# Fitting a minibinder to a nucleoside 2-deoxyribosyltransferase

Leucine side chains, basic residues and an aspartate-rich loop lie close together on one face of the nucleoside 2-deoxyribosyltransferase from a Lachnospiraceae bacterium. A binder at this site has to cover nonpolar surface without stranding the charges around it. Every structure and binding outcome described here came from computational prediction, with nothing measured.

Target sequence: MKIYLAGSCGSDKRTIMQCIAKHLRKLGHEVYCPFELKIENAWDYPQEVWAQMVFNADLKALNEADLMVMITPGRVSTAGTNWEQGYAYARCKPIIVFQYTREAVSLMTYCGCTNFYNMDCGDVDNSPEGLAARIALLVKHCLSTDTVKMPTSLVLT

Starting binder, 81 residues: QEPIDMTASQLARLLREMARIPKDEPPSGDDADAGIPPRAAQFIEKMVEIIGISDEQVEAAREFFRQGKTINEYLIYLLDQ

The two are predicted to dock like this:
């Protein structure tokens, strides 16, 4: 499948996204990661030009995707990630959301997806690798199921 | 080894129960769990309860944990099946 991998990333969260992409690619999926996009000679372009180039590349990949996988802390997310979710929803793409904290969740994120899972494991495992393995394992099994939402503790905003 | 067949809902329930296993889980009194860390023995019990894995799959999981491997290493093993 073609998977669009979206996430609200702090600096430490790039490791998680890279691990997820690695596992999904090993399973035979084609994975688009916006953070892997490279624009040759990007510093030579006016900001508006490179922004349009980034937007066009991401949108093309999102249009071609069979599935969107979205990683979020919950309430705190980037405008870009939320926009991508809204677009994928409007295009009738299946959307699996993985929350990695116990923060409140945007009602638009929670309602605007096909599947929702909370991956916070408390003190059992706090490693990026363990989180990525659990997410990839769920994606592997979600491909055979319909709509499922399983939050750990749901507080909407 | 037969792959463990499970639904996404079963897996999500299993992972939720994994988060609830106490760090200081007391040893099992079951001789079949000898050499298995208490948290791993409880994780196997949850796999039986939630997924309904076979006796052969239970013993395979026991052997995996007797090698001193972690639950996360087991989940990676399942991912690679």
């Amino acid at each position: 499948m073609k998977i669009y991998l979206a996430g609200s990333c702090g600096s430490d969260k790039r490791t998680i996204m890279q691990c997820i992409a690695k596992h999904l690619r090993k399973l035979g999926h084609e994975v688009y990661c916006p953070f892997e996009l490279k624009i040759e000679n990007a510093w030579d372009y006016p900001q508006e030009v490179w922004a349009q180039m980034v937007f066009n590349a991401d949108l093309k990949a999102l249009n071609e995707a069979d599935l969107m996988v979205m990683i979020t802390p919950g309430r705190v997310s980037t405008a870009g990630t939320n926009w991508e979710q809204g677009y994928a929803y409007a295009r009738c793409k299946p959307i699996i959301v993985f929350q990695y904290t116990r923060e409140a969740v945007s009602l638009m994120t929670y309602c605007g997806c096909t599947n929702f899972y909370n991956m916070d494991c408390g003190d059992v495992d706090n490693s990026p690798e363990g989180l990525a393995a659990r997410i990839a394992l769920l994606v592997k099994h979600c491909l055979s199921t319909d709509t499922v939402k399983m939050p750990t503790s749901l507080v909407l905003t | 080894q037969e792959p463990i067949d499970m639904t996404a809902s079963q897996l999500a329930r299993l992972l939720r129960e994994m988060a609830r296993i106490p760090k200081d889980e007391p040893p099992s009194g079951d001789d079949a769990d000898a050499g298995i860390p208490p948290r791993a023995a409880q994780f196997i019990e949850k796999m039986v309860e939630i997924i309904g894995i076979s006796d052969e799959q239970v013993e395979a999981a026991r052997e995996f944990f007797r090698q001193g491997k972690t639950i996360n290493e087991y989940l990676i093993y399942l991912l690679d099946q």

In the starting model, binder helices 1 and 4 lay against the target helix that carries R134, L137, L138 and H141. Helix 1 also reached the target loop around C121, while helix 4 extended to the target's H23 and K26. Each mutant was built on the best design so far, called the working design, and compared with it.

## Helices 1 and 4 and their surroundings

The L11H/Q81V variant of the binder was predicted to lose much of its affinity. L11 had rested on the target's L137, L138 and H141, whereas Q81 only grazed target K140. The mutant could not be placed reliably. A polar imidazole may suit that leucine surface poorly, but the two mutations were not separated.

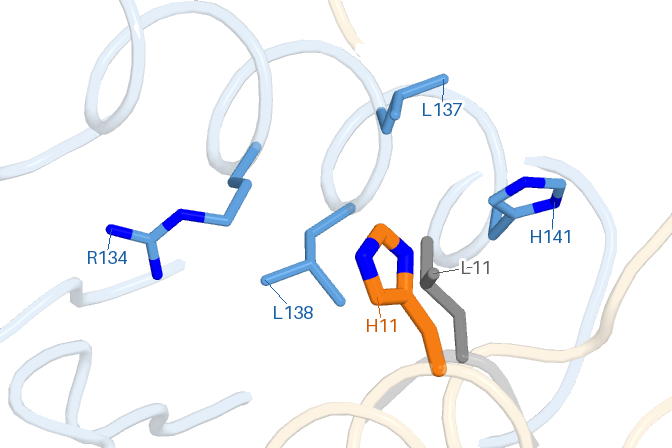
L11H beside target R134, L137, L138 and H141, with the old side chain gray, the new one orange and target residues blue. These views use one predicted model apiece and draw its polar contacts as dashes; the description keeps to bonds found in a majority of the models.

Under K23M/I76L, predicted affinity moved downward. Binder M23 lay against target D123, which the lysine had only brushed, and L76 kept the isoleucine's contact with target A133. Binder M18, however, lost hold of target V124. That loss, or the removal of a positive charge near an aspartate, may have contributed.

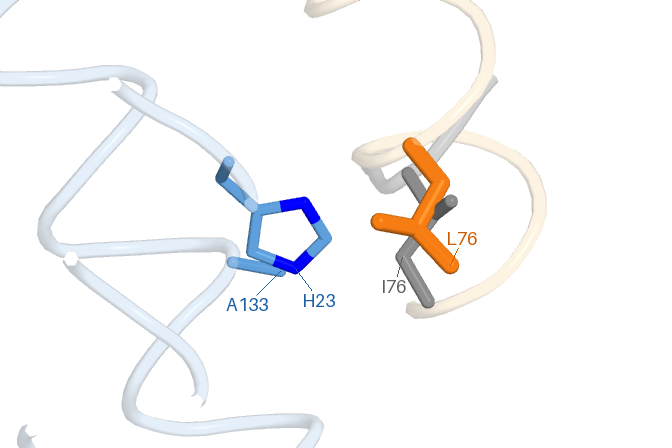
I76L with target H23 and A133.

The interaction made by the A8V/R13F mutant was predicted to be far weaker than that of the working design. A8 had nestled against the target's H141 and C142, while R13 scarcely reached target M150. No dependable binding mode emerged. Valine branches close to the backbone and may have crowded position 8, though phenylalanine could share the blame.

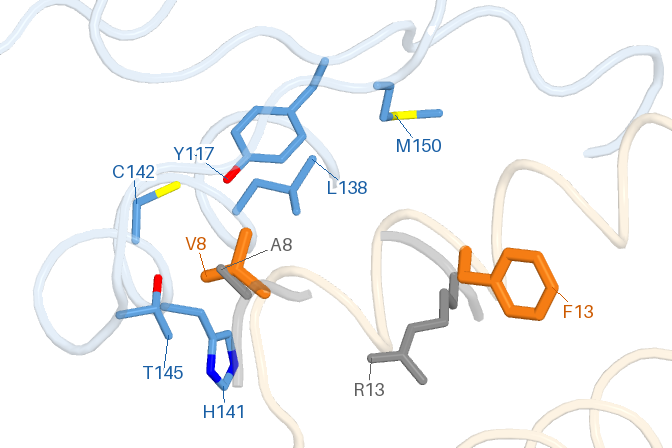
A8V/R13F near target Y117, H141, C142 and M150.

Where R39F was made, in helix 2, the binder's predicted affinity slipped. The arginine had lightly touched target D123 and V124, but phenylalanine found no lasting partner, although binder K23 now leaned on D123. Even a glancing arginine may help beside an acidic loop, since charges attract at a distance.

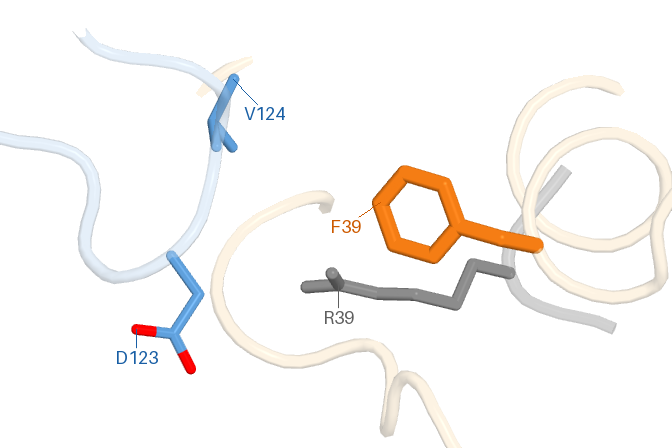
R39F with target D123 and V124.

The A8D/L79K variant was predicted to lose affinity heavily, and its position on the target became uncertain. Besides A8's contacts with target H141 and C142, the mutations put at risk L79's packing against target H23, A136 and L137. Both introduced charge at closely packed positions, where shedding water is costly, so either might have sufficed.

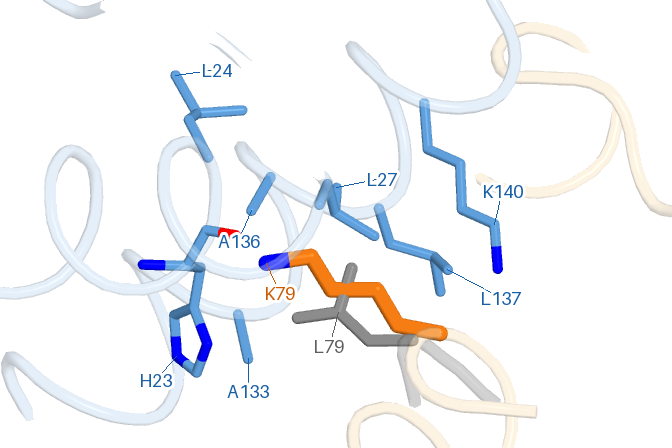
L79K, with the mutant laid onto the earlier design's pose, near target H23, A136, L137 and K140.

Under M6L/N72D, computed affinity fell sharply, and the model settled on no convincing complex. M6 had touched target H141 and hydrogen-bonded to it through the backbone, while N72 had hydrogen-bonded to target D125. Aspartate at 72 would replace a donor with a like charge, a plausible source of repulsion, although M6L was never tested alone.

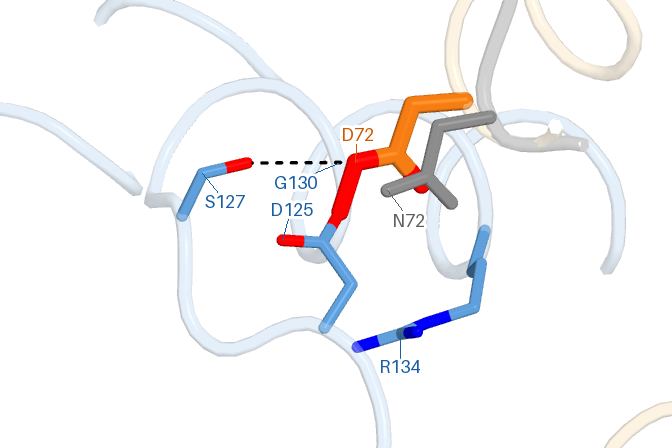
N72D with target D125, S127, G130 and R134.

The interaction made by the L11A mutant was predicted to keep about the strength of the working design. Alanine touched target H141 but no longer L137 or L138. Binder L15 gained target L137 and binder M18 gained target R134, while binder A12 and L78 lost target M150 and L137, respectively. Neighbors apparently compensated for the smaller side chain. With no clear gain, leucine stayed.

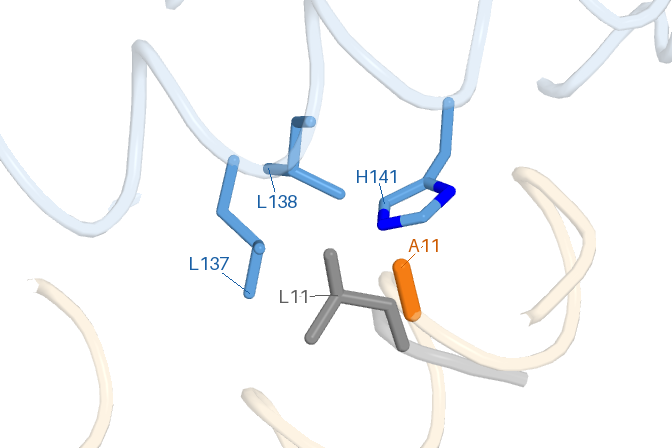
L11A with target L137, L138 and H141.

## Helix 1 and the loop after it

Where R16L was made, modelled affinity declined. The arginine had donated a hydrogen bond to the backbone of target P151. Leucine, which cannot do this with its side chain, lay on target M150 instead, and binder A12 lost its own contact there. The new nonpolar contact evidently did not repay those losses.

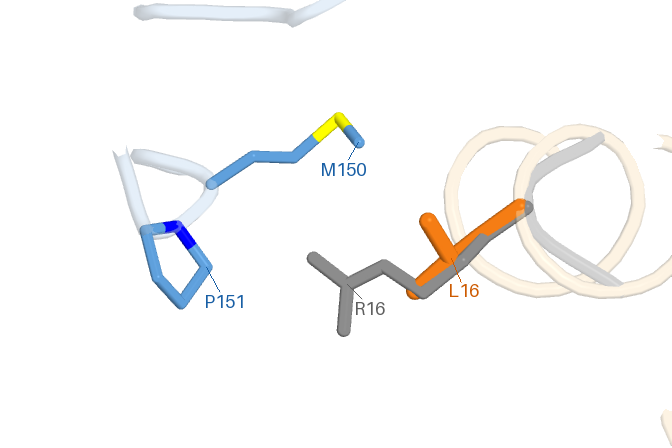
R16L with target M150 and P151.

The I21M variant was predicted to lose affinity. This loop isoleucine had only skimmed target V124, and methionine made no consistent contact. Binder K23 gained target D123, but binder L11, A12 and L15 lost target H141, M150 and L138, respectively. The local contacts do not explain this, though the loop may influence how helix 1 sits.

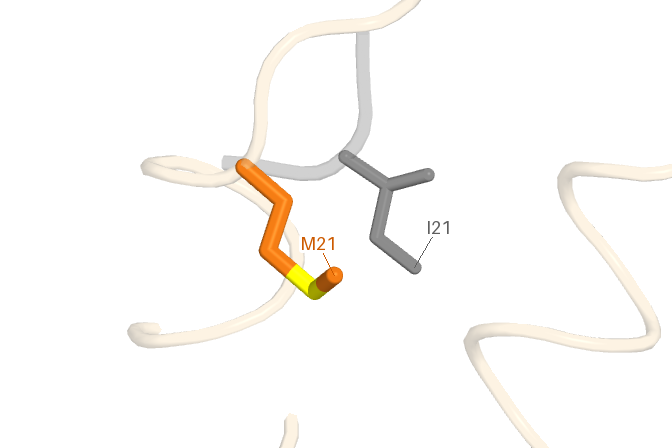
I21M, with the old binder laid onto the new pose and no target residue close enough to draw.

Under A19V/I76M, predicted affinity dropped steeply, leaving no trustworthy docked structure. A19 had sat against target C121 and I76 against target A133. Valine may have been too broad to fit beside the target loop, but its effect could not be distinguished from the methionine's.

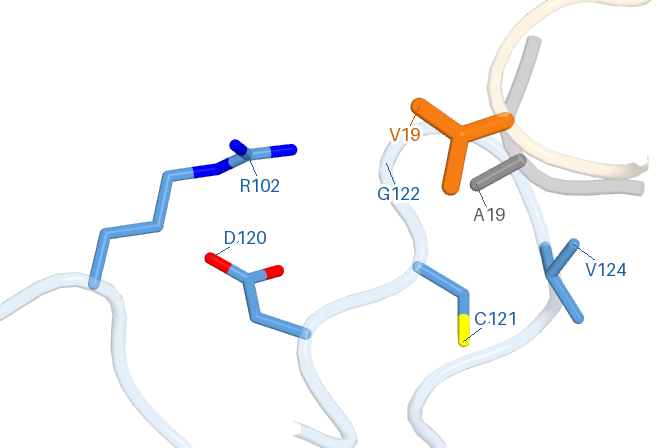
A19V with target D120, C121, G122 and V124.

The interaction made by the L15Y mutant was predicted to gain strength over the working design. Tyrosine kept the leucine's contacts with target R134 and L138, reached target M119, and hydrogen-bonded to the backbone of R134. Binder L11 lost target H141. A larger ring tipped with a hydroxyl seems well matched to a nonpolar patch with a backbone partner in reach. This mutant became the working design.

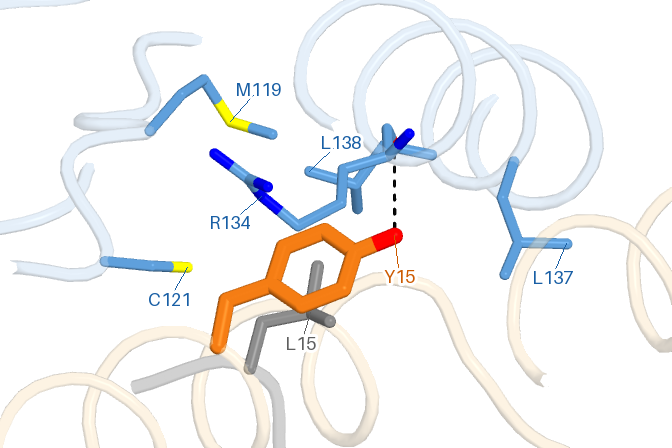
L15Y with target M119, C121, R134 and L138.

## The rim of the target's central helix

Where A12D/N72S was made, predicted affinity climbed. D12 kept the alanine's contact with target Y117 but dropped M150. In the working design, N72 had merely rested against target D125 and G130, whereas serine hydrogen-bonded to D125. Binder Y15 gained target C121, binder I76 shifted from target A133 to H23, and binder R39 left target V124. The short hydroxyl donor may have helped, but the credit belongs to the pair, and both were carried forward.

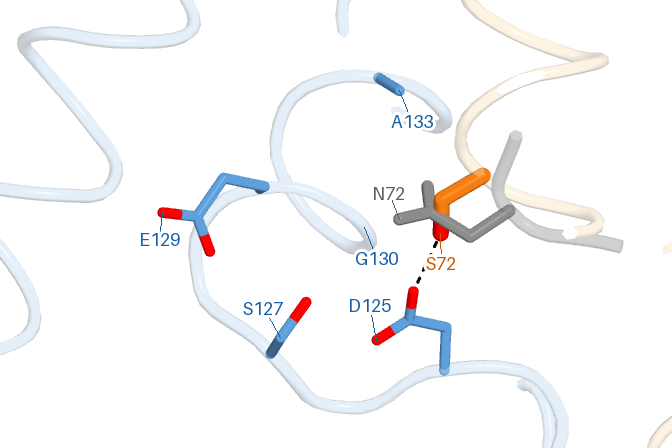
N72S with target D125, G130 and A133.

The A8W variant was predicted to lose a great deal of affinity. Where alanine had fitted against target H141 and C142, tryptophan left the model unable to place the binder with confidence. As a lone mutation, it pointed to limited room at position 8, in keeping with the paired valine and aspartate results.

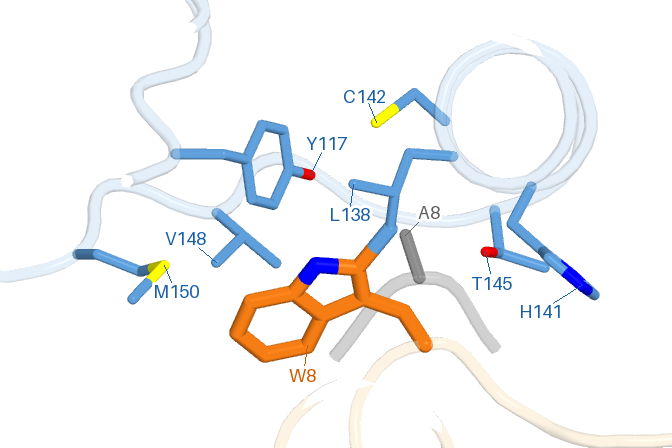
A8W with target L138, H141, C142 and T145.

Under D12L/L78M, expected affinity moved far downward, and no reliable arrangement was found. D12 had touched target Y117, while L78 had lain on target L137 and made a backbone hydrogen bond to target K140. Both replacements were hydrophobic, but that evidently did not ensure a fit. The earlier contacts do not reveal which was responsible.

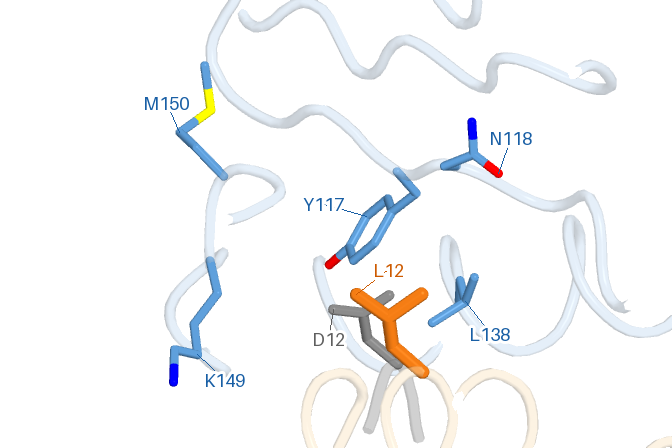
D12L with target Y117, L138 and M150.

The interaction made by the Q42R/I76K mutant was predicted to be stronger than that of the working design. Position 42, in helix 2, had no persistent target contact before or after. I76 had pressed on target H23, whereas lysine only brushed H23, E129 and A133. Binder M18, S72 and L79 gained packing against target C121, D125 and A133, respectively. Added positive charge may have complemented the nearby acids, although neither new residue formed a salt bridge with the target. Both mutations entered the working design.

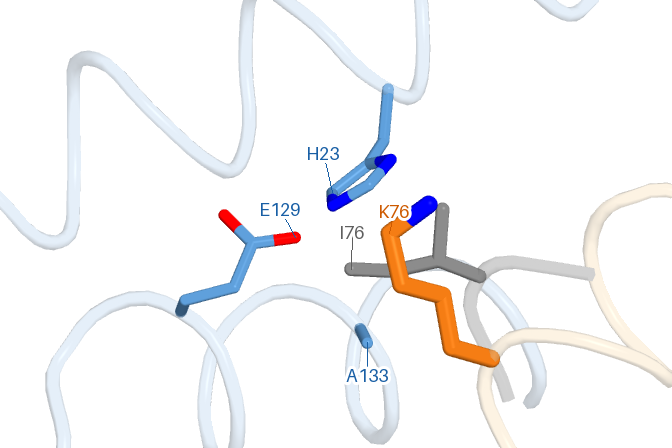
I76K with target H23, E129 and A133.

## Helix 4 and the start of helix 1

Where A8V/L79Y was made, predicted affinity plunged and the binding mode became unclear. A8 had still adjoined target H141 and C142, and L79 by then fitted among target H23, L27, A133, A136 and L137. Both mutations added bulk at snug positions, so crowding at either was plausible.

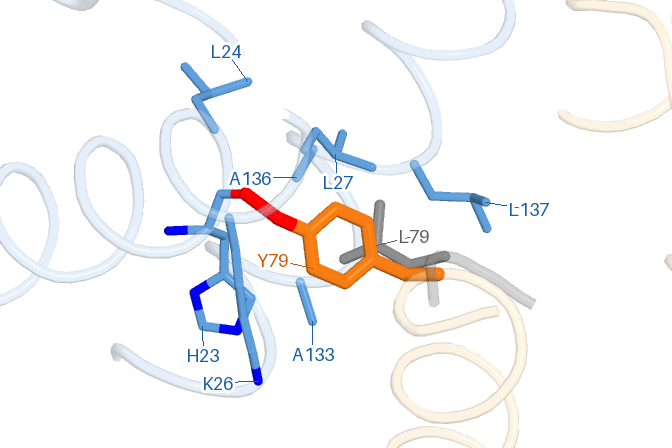
L79Y with target H23, L27, A133, A136 and L137.

The S9A/S72R variant was predicted to lose affinity by a wide margin, with no credible placement on the target. S9 had lacked a regular target partner, while S72 had hydrogen-bonded to target D125, making position 72 the likelier cause. Arginine can pair with aspartate, but it may have been too long for a gap that serine spanned.

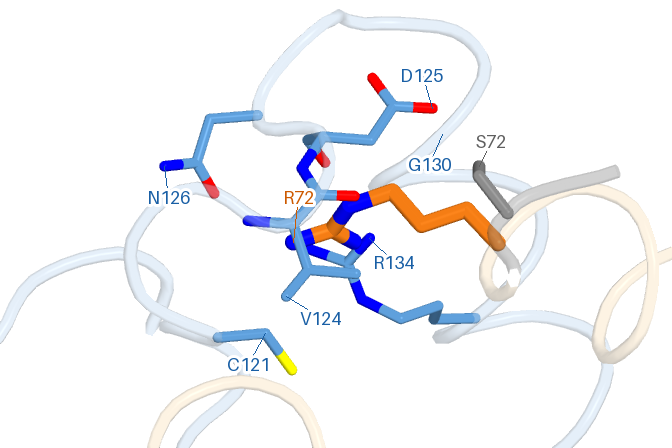
S72R, with the mutant laid onto the earlier design's pose, near target D125, G130 and R134.

Under S72R/L79R, predicted affinity moved sharply downward, again without a well-defined complex. The mutations removed the serine that bonded to target D125 and the leucine seated beside target L27 and L137. Arginine at 79 would bring charge into a largely nonpolar hollow near target K140. Because S72R had already appeared in a much weaker mutant, the cost of L79R itself remained unknown.

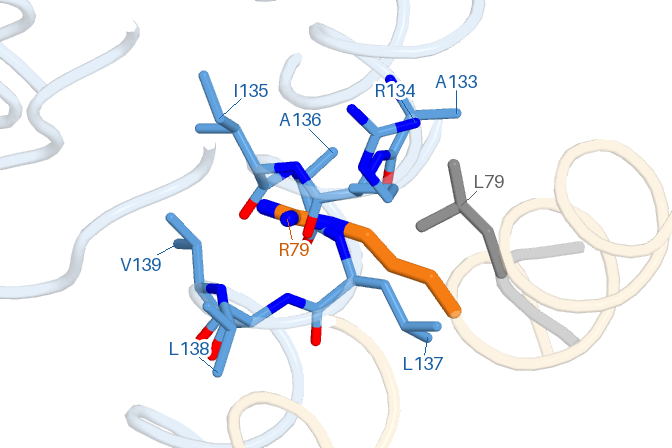
L79R, with the mutant laid onto the earlier design's pose, near target A133, A136 and L137.

## What the target asks of a binder

The best design overall carried A12D/L15Y/Q42R/N72S/I76K. It was predicted to bind far better than the starting binder, through a confidently modelled interface.

Final binder: QEPIDMTASQLDRLYREMARIPKDEPPSGDDADAGIPPRAARFIEKMVEIIGISDEQVEAAREFFRQGKTISEYLKYLLDQ

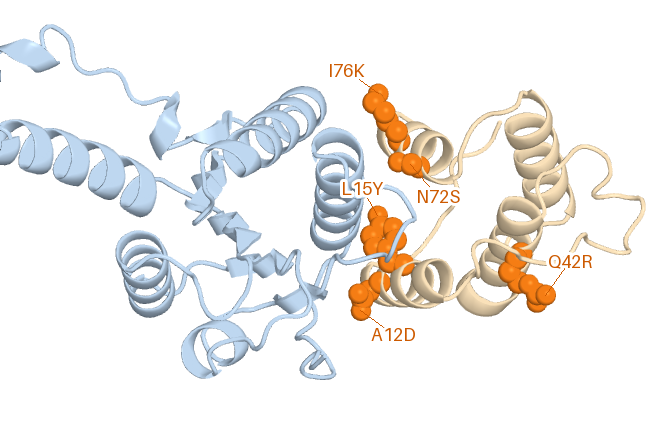
The final complex, with the target pale blue, the binder pale orange and side chains that differ from the start as orange spheres.

The predictions favored a close-fitting, mostly nonpolar center. On binder helix 1, this meant tyrosine at 15, covering target M119, C121, R134 and L138 and bonding to the backbone of R134, the only gain traced to a single mutation. Position 8 favored a small alanine against target H141 and C142, while 11 accepted leucine or alanine. On helix 4, leucines at 78 and 79 covered target L137, with L79 also reaching L27.

Around that center, the predictions favored polar partners. These included a short hydrogen-bond donor at binder position 72 for target D125, arginine at 16, and arginine at 39, which formed a salt bridge with target D123 in the final model. Binder D80 paired with target K26. D12, R42 and K76 were supported only as members of paired mutations.

The predictions argued against bulk at binder position 8, hydrophobic replacements for R16 or R39, and methionine at 21. Less certainly, since these were tested only in pairs, they disfavored histidine at 11, valine at 19, aspartate or arginine at 72, and charged or aromatic side chains at 79.